# Nanobody substitutions against SsgA

The target is the sporulation and cell division protein SsgA from Cellulomonas.

Target sequence: MSETGATPVLTSADCVLVRTSATVATTVHREGAHLVVHFLQPGGVTRWMWPCEVVAAALRHPGTVSGDDAVHVVADPDTADLVVTLDGAEGSVLLAVPGDAVRTALSR

Starting nanobody, numbered sequentially along the chain: QVQLQESGGGLVQAGGSLRLSCAASGNTFGIRFMGWYRQAPGKEREFVAGIYLGLTDYADSVKGRFTISRDNAKNTVYLQMNSLKPEDTAVYYCAAYDSDIKAFYWGQGTQVTVSS

In silico complex, binder last:
């Protein structure tokens, strides 16, 4: 049985990217067991996939780091935002992601 | 309304170590992120290391040599720089992000010079 393709519902957010000391336009949507995250930067779009279980665990336990070798997430207990570190080919990325955008993507 | 003061810079021989400090003062309630950036002559400022809610990030060029840490009681961030190379020569700037006003604060910088 093949899956019928549907246009994903993208949730938009502005994330803080510490490497550039600036905000970056971001979209988040769910594909199966992963959140697909796109960072919209002047040089192009950077795509990441975050395991939904990693993100959900962080949201259930604010202040506790959740993650694997590539993605570490902690929910800020005061602001409900997610702080994320990503290890990629071009180095690590530390950012803050609005929690409402992540929760919306997880529920779809 | 936040002031950042760096200290610990100086001249050191290649292979040596330095420890930078950056103290935040003023209205620091919204400060979540603190980090270090550096700028060498004729180059753009680049990220070195940052710490946010206990999570840390490093530029690839410094991984394994530099360690960032934070003392929340003193509102102070530290950068331990080991195995220094001439390429690490730069003015090092402390930065802090205030999530309440959604803005970055910058220190005045401290010179690090690594001689061969």
């Amino acid at each position: 049985m093949s899956e019928t393709g549907a246009t994903p519902v993208l949730t938009s957010a502005d994330c803080v990217l510490v490497r550039t000391s600036a905000t970056v336009a971001t979209t988040v949507h769910r594909e199966g067991a992963h959140l697909v995250v796109h960072f919209l930067q002047p040089g192009g779009v950077t795509r990441w996939m975050w395991p939904c279980e990693v993100v959900a665990a962080a949201l259930r336990h604010p202040g506790t780091v959740s993650g694997d070798d590539a993605v570490h997430v902690v929910a800020d207990p005061d602001t409900a935002d997610l702080v994320v570190t990503l290890d990629g080919a071009e180095g690590s990325v530390l950012l803050a992601v609005p929690g409402d955008a992540v929760r919306t993507a997880l529920s779809r | 309304q936040v002031q950042l003061q760096e200290s610990g810079g100086g001249l050191v021989q290649a292979g040596g170590s330095l420890r930078l400090s950056c103290a935040a003062s003023g209205n620091t309630f919204g400060i979540r992120f603190m980090g270090w950036y550096r700028q060498a002559p004729g180059k753009e400022r680049e990220f070195v290391a940052g710490i946010y809610l206990g999570l840390t990030d490093y530029a690839d060029s410094v991984k394994g040599r530099f360690t960032i840490s934070r003392d929340n009681a003193k509102n102070t961030v530290y950068l331990q720089m080991n195995s220094l190379k001439p390429e690490d020569t730069a003015v090092y700037y402390c930065a802090a992000y205030d999530s309440d006003i959604k803005a970055f604060y910058w220190g005045q910088g401290t010179q690090v010079t690594v001689s061969s």

All structures and binding changes here were computed, and none was checked by experiment.

## The CDR loops and the target's strands

The first mutant combined Phe33 to Leu in CDR1 with Tyr97 to Val in CDR3. Phe33 had rested against target Val18 and Leu94, and Tyr97 against target Val16. The result was a large predicted loss, with no reliable binding pose. Shrinking both aromatics may have left hydrophobic surface uncovered, though neither can be blamed individually.

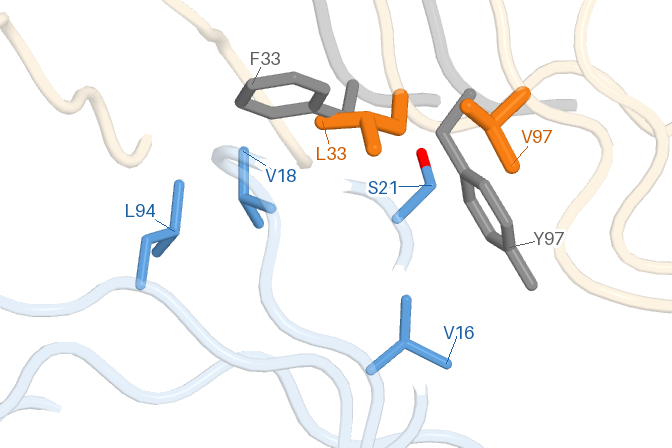
Phe33 to Leu and Tyr97 to Val near target Val16, Val18 and Leu94, with old side chains gray, new ones orange and target residues blue. Dashes in these pictures mark polar contacts in a single prediction; the text goes by what most predictions agree on, which may be fewer bonds.

Next came Leu53 to Tyr with Asp57 to Tyr, both in CDR2. Leu53 had touched target Val74, Asp76 and Val83, while Asp57 had a salt bridge to target Arg19 and hydrogen bonds to Ser92 and the Leu94 backbone. Computed binding went down sharply, and the complex could not be placed with confidence. Losing the charge pair or crowding position 53 could explain it.

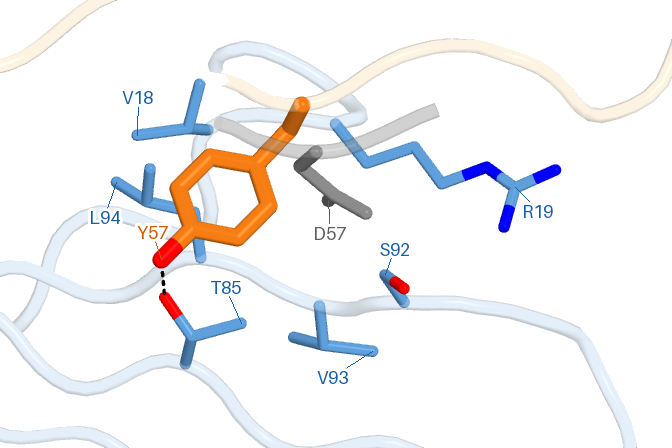
Asp57 to Tyr near target Arg19, Ser92 and Leu94.

Phe104 to Trp enlarged a CDR3 residue lying against target Val16 and Ser21. Predicted affinity rose, making this the running best. Trp stayed against Ser21 and hydrogen-bonded to its backbone, probably helped by the indole NH that Phe lacks.

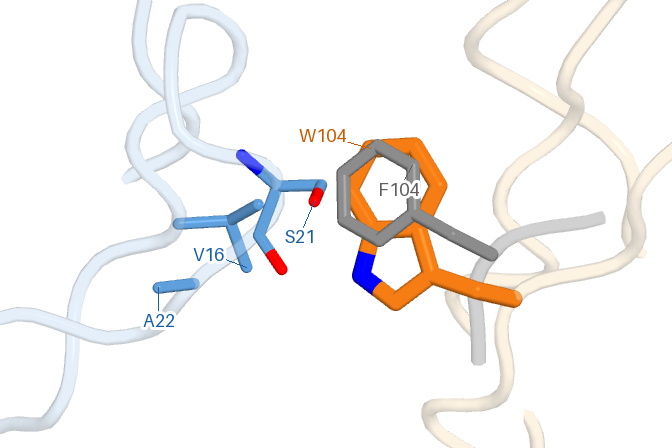
Phe104 to Trp beside target Val16 and Ser21.

Leu53 to Tyr was then paired with Trp104 to Ser, replacing side chains at the target's Val74/Val83 patch and at Ser21. This mutant was expected to be a much weaker binder and had no dependable pose. Added bulk at 53 and lost bulk at 104 were both plausible causes.

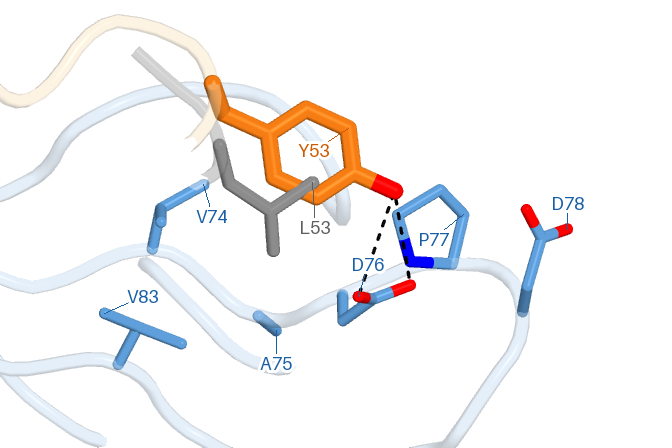
Leu53 to Tyr near target Val74, Asp76 and Val83.

Tyr97 to Arg replaced the ring touching target Val16. Computed binding stayed about level, so Tyr was kept. Arg lay against target Val18 and hydrogen-bonded to its backbone and to Ser21, but Trp104 lost its own bond to Ser21. The gains and losses may have cancelled.

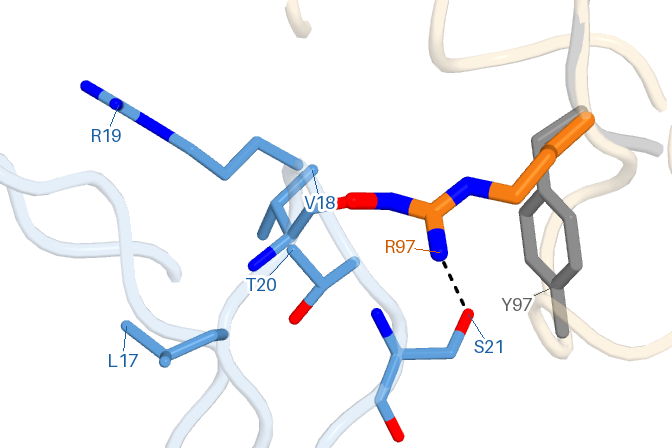
Tyr97 to Arg near target Val18 and Ser21, with the old binder laid onto the new pose.

Trp104 to Leu removed the indole bonded to the target's Ser21 backbone. Predicted affinity fell. Leu only grazed Ser21, and binder Phe47 lost contact with target Val18. This edge of the site seems to suit a broad ring with a hydrogen-bond donor.

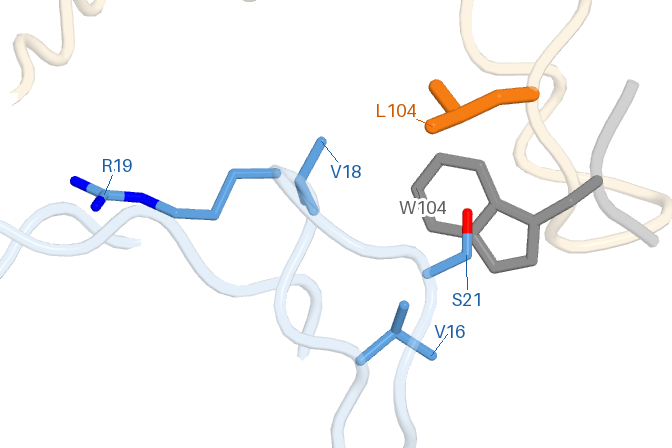
Trp104 to Leu near target Val16 and Ser21.

## CDR2 and its neighbors

Leu53 to Arg put a positive charge where Leu had met target Val74, Asp76 and Val83. It brought a large predicted loss and no trustworthy pose. Despite the nearby acid, a long charged side chain probably fitted poorly against the valines.

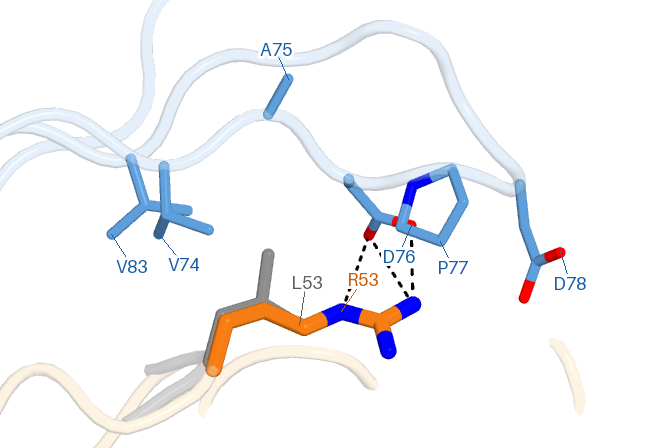
Leu53 to Arg near target Val74, Asp76 and Val83.

Another mutant joined Tyr52 to Met in CDR2 with Ile101 to Thr in CDR3. Tyr52 had covered target Val83, Leu94 and Ala96, whereas Ile101 had no persistent target contact. A predicted gain made this the running best. Met touched the same residues, and Thr also stayed off the target. Flexible Met may fit that nonpolar surface better, but the substitutions were never separated.

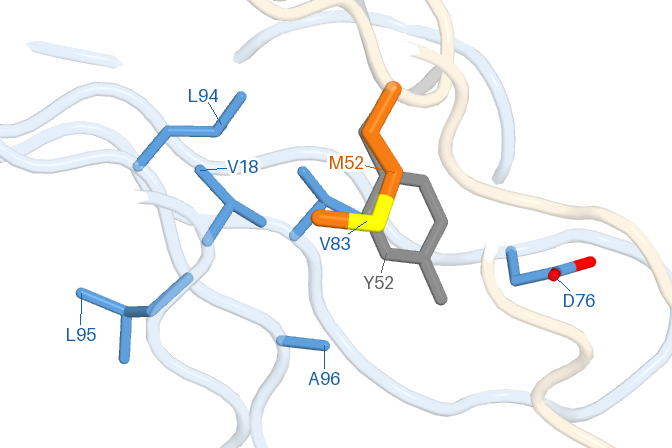
Tyr52 to Met against target Val83, Leu94 and Ala96.

Tyr58 to Met in CDR2 came with Tyr97 to Glu. Tyr58 had bonded to target Arg19 through its own backbone, and Tyr97 had touched target Val16. Computed binding went down. Both contacts survived, so they do not explain the drop, although a carboxylate beside a valine may be costly.

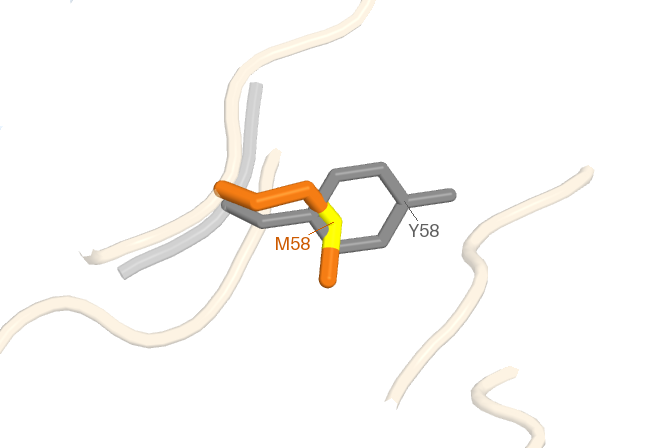
Tyr58 to Met, with no target residue close enough to draw.

Leu53 to Ile changed only the branching of the side chain facing target Val74, Asp76 and Val83. The mutant was expected to be a weaker binder. Ile kept those partners, but binder Leu55 lost target His72. Branching nearer the backbone may have nudged the loop.

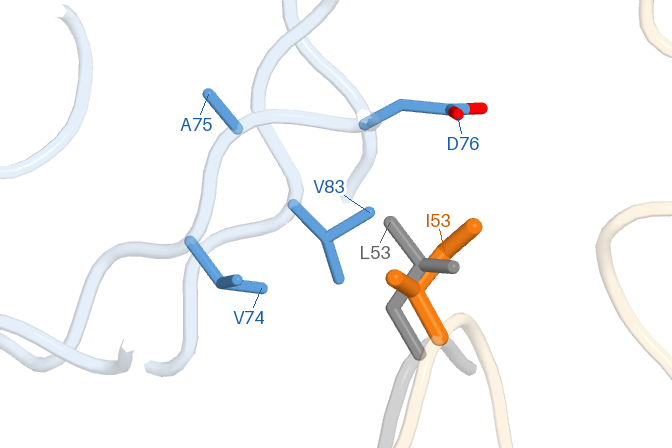
Leu53 to Ile near target Val74, Asp76 and Val83.

Gly50 to Ala added a methyl group to a CDR2 position that just brushed target Leu94. Predicted affinity dropped. Ala made only faint contact with target Val18 and Leu94, and binder Leu55 again lost target His72. There may be little room for a side chain here.

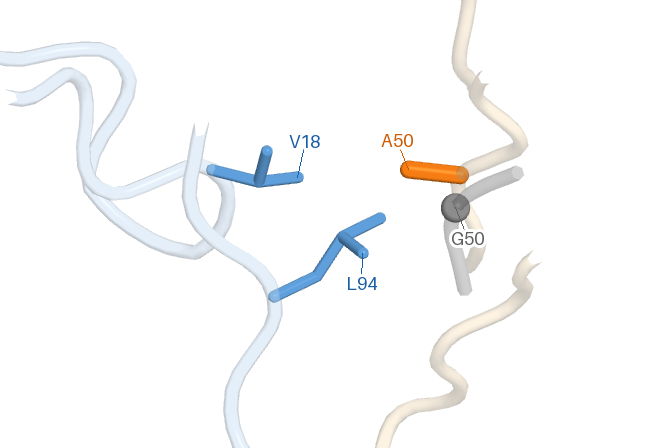
Gly50 to Ala near target Val18 and Leu94.

Phe33 to Tyr added a hydroxyl to the ring on target Val18 and Leu94. Computed binding hardly moved, and Phe stayed. Tyr kept both contacts without gaining a hydrogen bond, suggesting that the ring does the work.

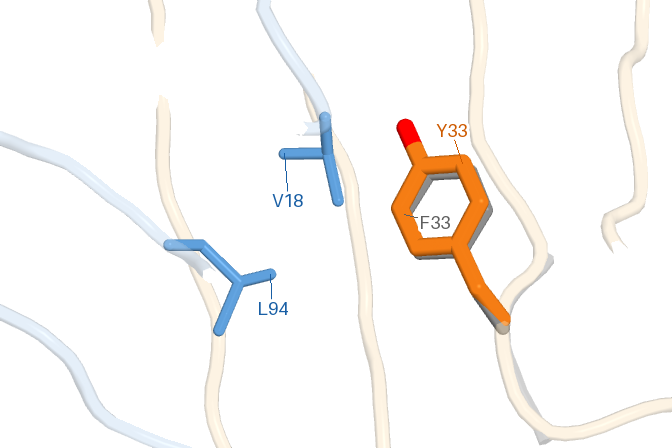
Phe33 to Tyr against target Val18 and Leu94.

Leu53 to Glu placed an acid against target Val74, Asp76 and Val83. This was a predicted loss. Glu gave up Val74 and sat close to the like charge of Asp76. Repulsion probably contributed, though the Arg and Ile results suggest that the position also depends on leucine's shape.

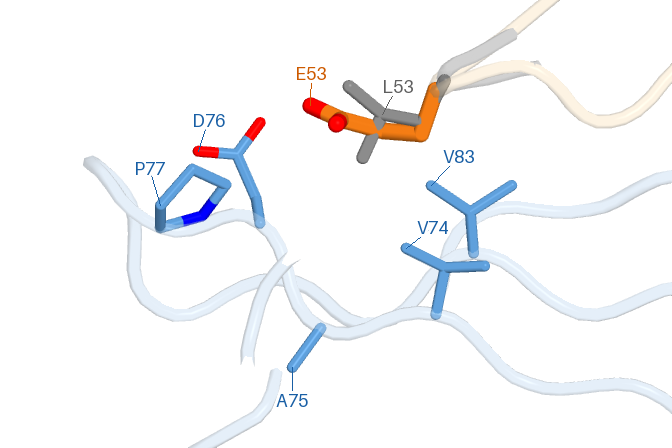
Leu53 to Glu near target Val74, Asp76 and Val83.

## The acidic patch and the rim

Arg32 to Lys in CDR1 was combined with Tyr97 to Arg. Arg32 had formed a salt bridge with target Asp76, and Tyr97 had touched target Val16. Computed binding went up, and both entered the running best. Lys bridged target Asp76 and Asp78, while Arg97 hydrogen-bonded to target Ser21. Arg97 alone had been neutral in an earlier background, which hints at a role for Lys, but Lys was never tested separately.

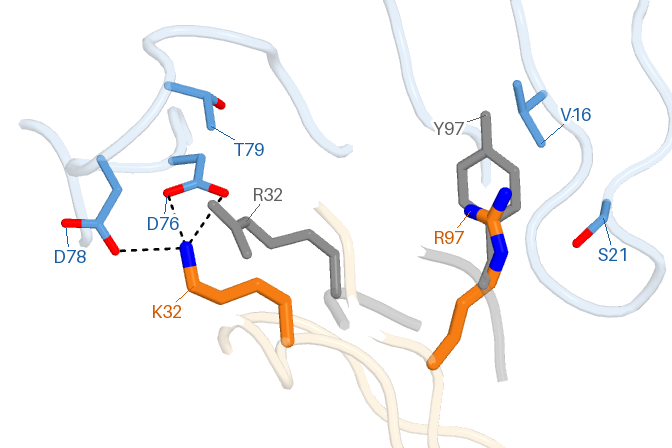
Arg32 to Lys and Tyr97 to Arg, with target Asp76, Asp78, Val16 and Ser21.

Thr56 to Ile altered a CDR2 residue that only skimmed target Thr85. Predicted affinity rose, and this became the running best. Ile remained just as peripheral, but binder Tyr37 and Phe47 regained contacts with target Val18 as others shifted. The contacts give no clear explanation, so the effect may have been indirect.

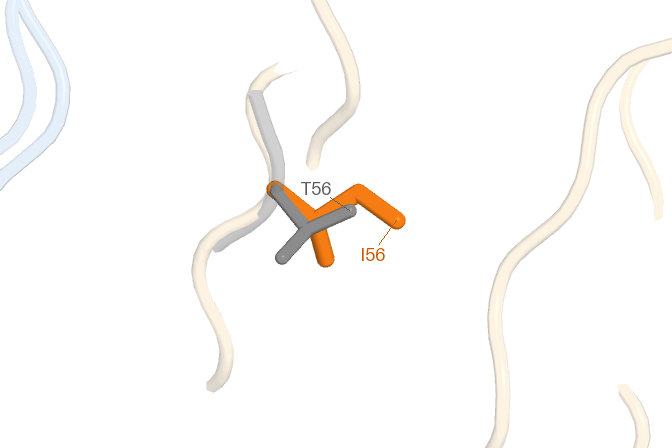
Thr56 to Ile, with no target residue near enough to show.

Asp100 to Leu changed a CDR3 residue in marginal contact with target Thr79. Predicted affinity was essentially unchanged, so Asp remained. Leu settled against Thr79, but covering this polar loop residue apparently added little.

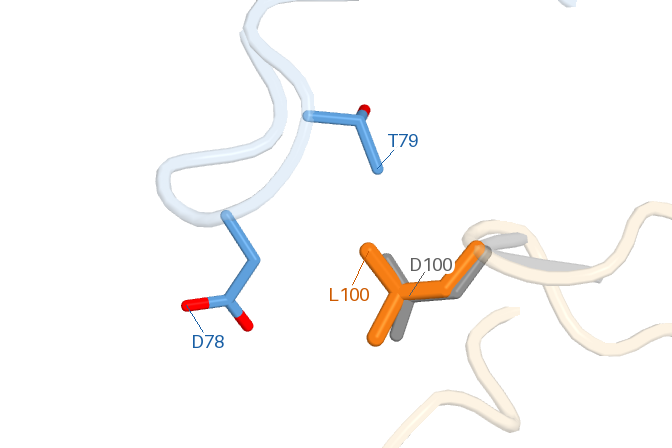
Asp100 to Leu near target Asp78 and Thr79.

Phe29 to Tyr modified a CDR1 ring that scarcely reached target Asp78. Computed binding held steady, and Phe was retained. Tyr leaned on Asp78 and hydrogen-bonded to it, perhaps merely replacing a bond to water.

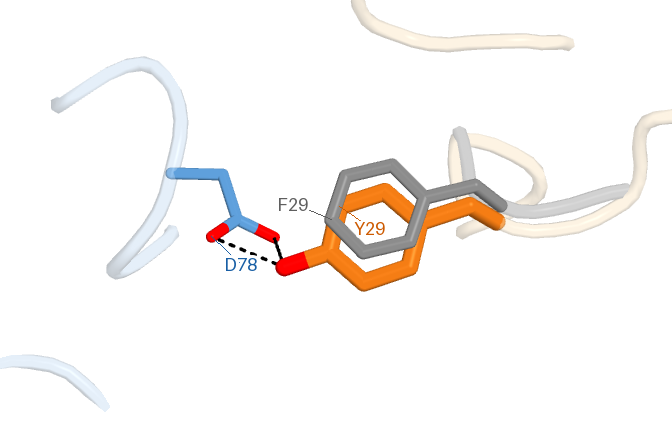
Phe29 to Tyr beside target Asp78.

Lys32 to Leu was paired with Tyr58 to Phe. Lys32 had bridged target Asp76 and Asp78, and the Tyr58 backbone had bonded to target Arg19. The mutant was expected to be a weaker binder. Phe kept the backbone bond, while Leu touched Asp76 without any salt bridge. The lost charge is the likelier cause, although both mutants that replaced Tyr58 declined.

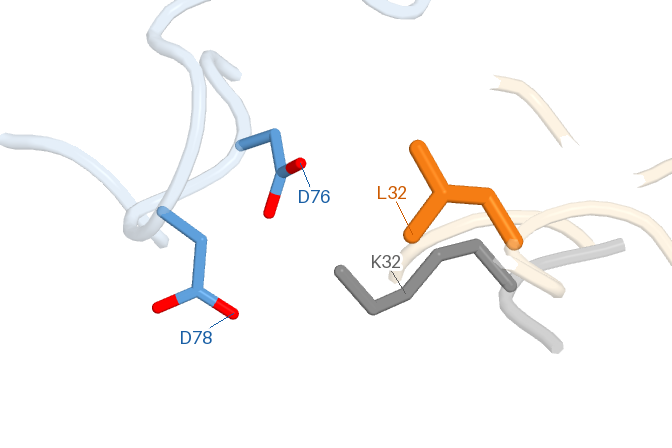
Lys32 to Leu near target Asp76 and Asp78.

## The whole interface

The best design overall carried Arg32 to Lys, Tyr52 to Met, Thr56 to Ile, Tyr97 to Arg, Ile101 to Thr and Phe104 to Trp. It showed a large predicted gain over the start, with a confidently modelled interface.

Final sequence: QVQLQESGGGLVQAGGSLRLSCAASGNTFGIKFMGWYRQAPGKEREFVAGIMLGLIDYADSVKGRFTISRDNAKNTVYLQMNSLKPEDTAVYYCAARDSDTKAWYWGQGTQVTVSS

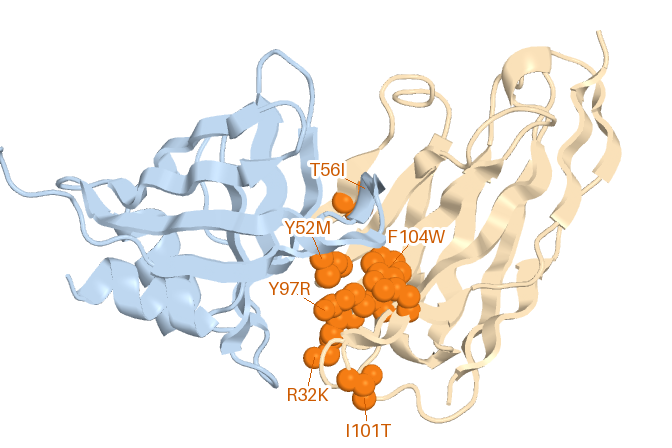
The final complex, with the target pale blue, the binder pale orange and side chains that differ from the start as orange spheres.

The predictions favor nonpolar cover for the target's strands: binder Met52, Leu53 and Leu55 over the surface around Val74, Val83 and Leu94, and Phe or Tyr at 33 over Val18 and Leu94. Binder position 104 did best with Trp against target Ser21, and Ile was preferred to Thr at 56. Position 97 accepted Tyr or Arg, with Arg resting on target Val16 in the final model.

Around that core, the favored design had complementary charges, with binder Lys32 facing target Asp76 and Asp78 and binder Asp57 facing target Arg19. Framework Tyr37, Phe47 and Trp106, which were never varied, supported the stretch from target Val18 to Ser21.

The predictions argue against charge or altered branching at binder position 53, even a methyl at 50, and Leu at 104. Less certainly, they argue against removing the charges at 32 and 57. Extra rim contacts from positions 29 and 100 brought no computed benefit.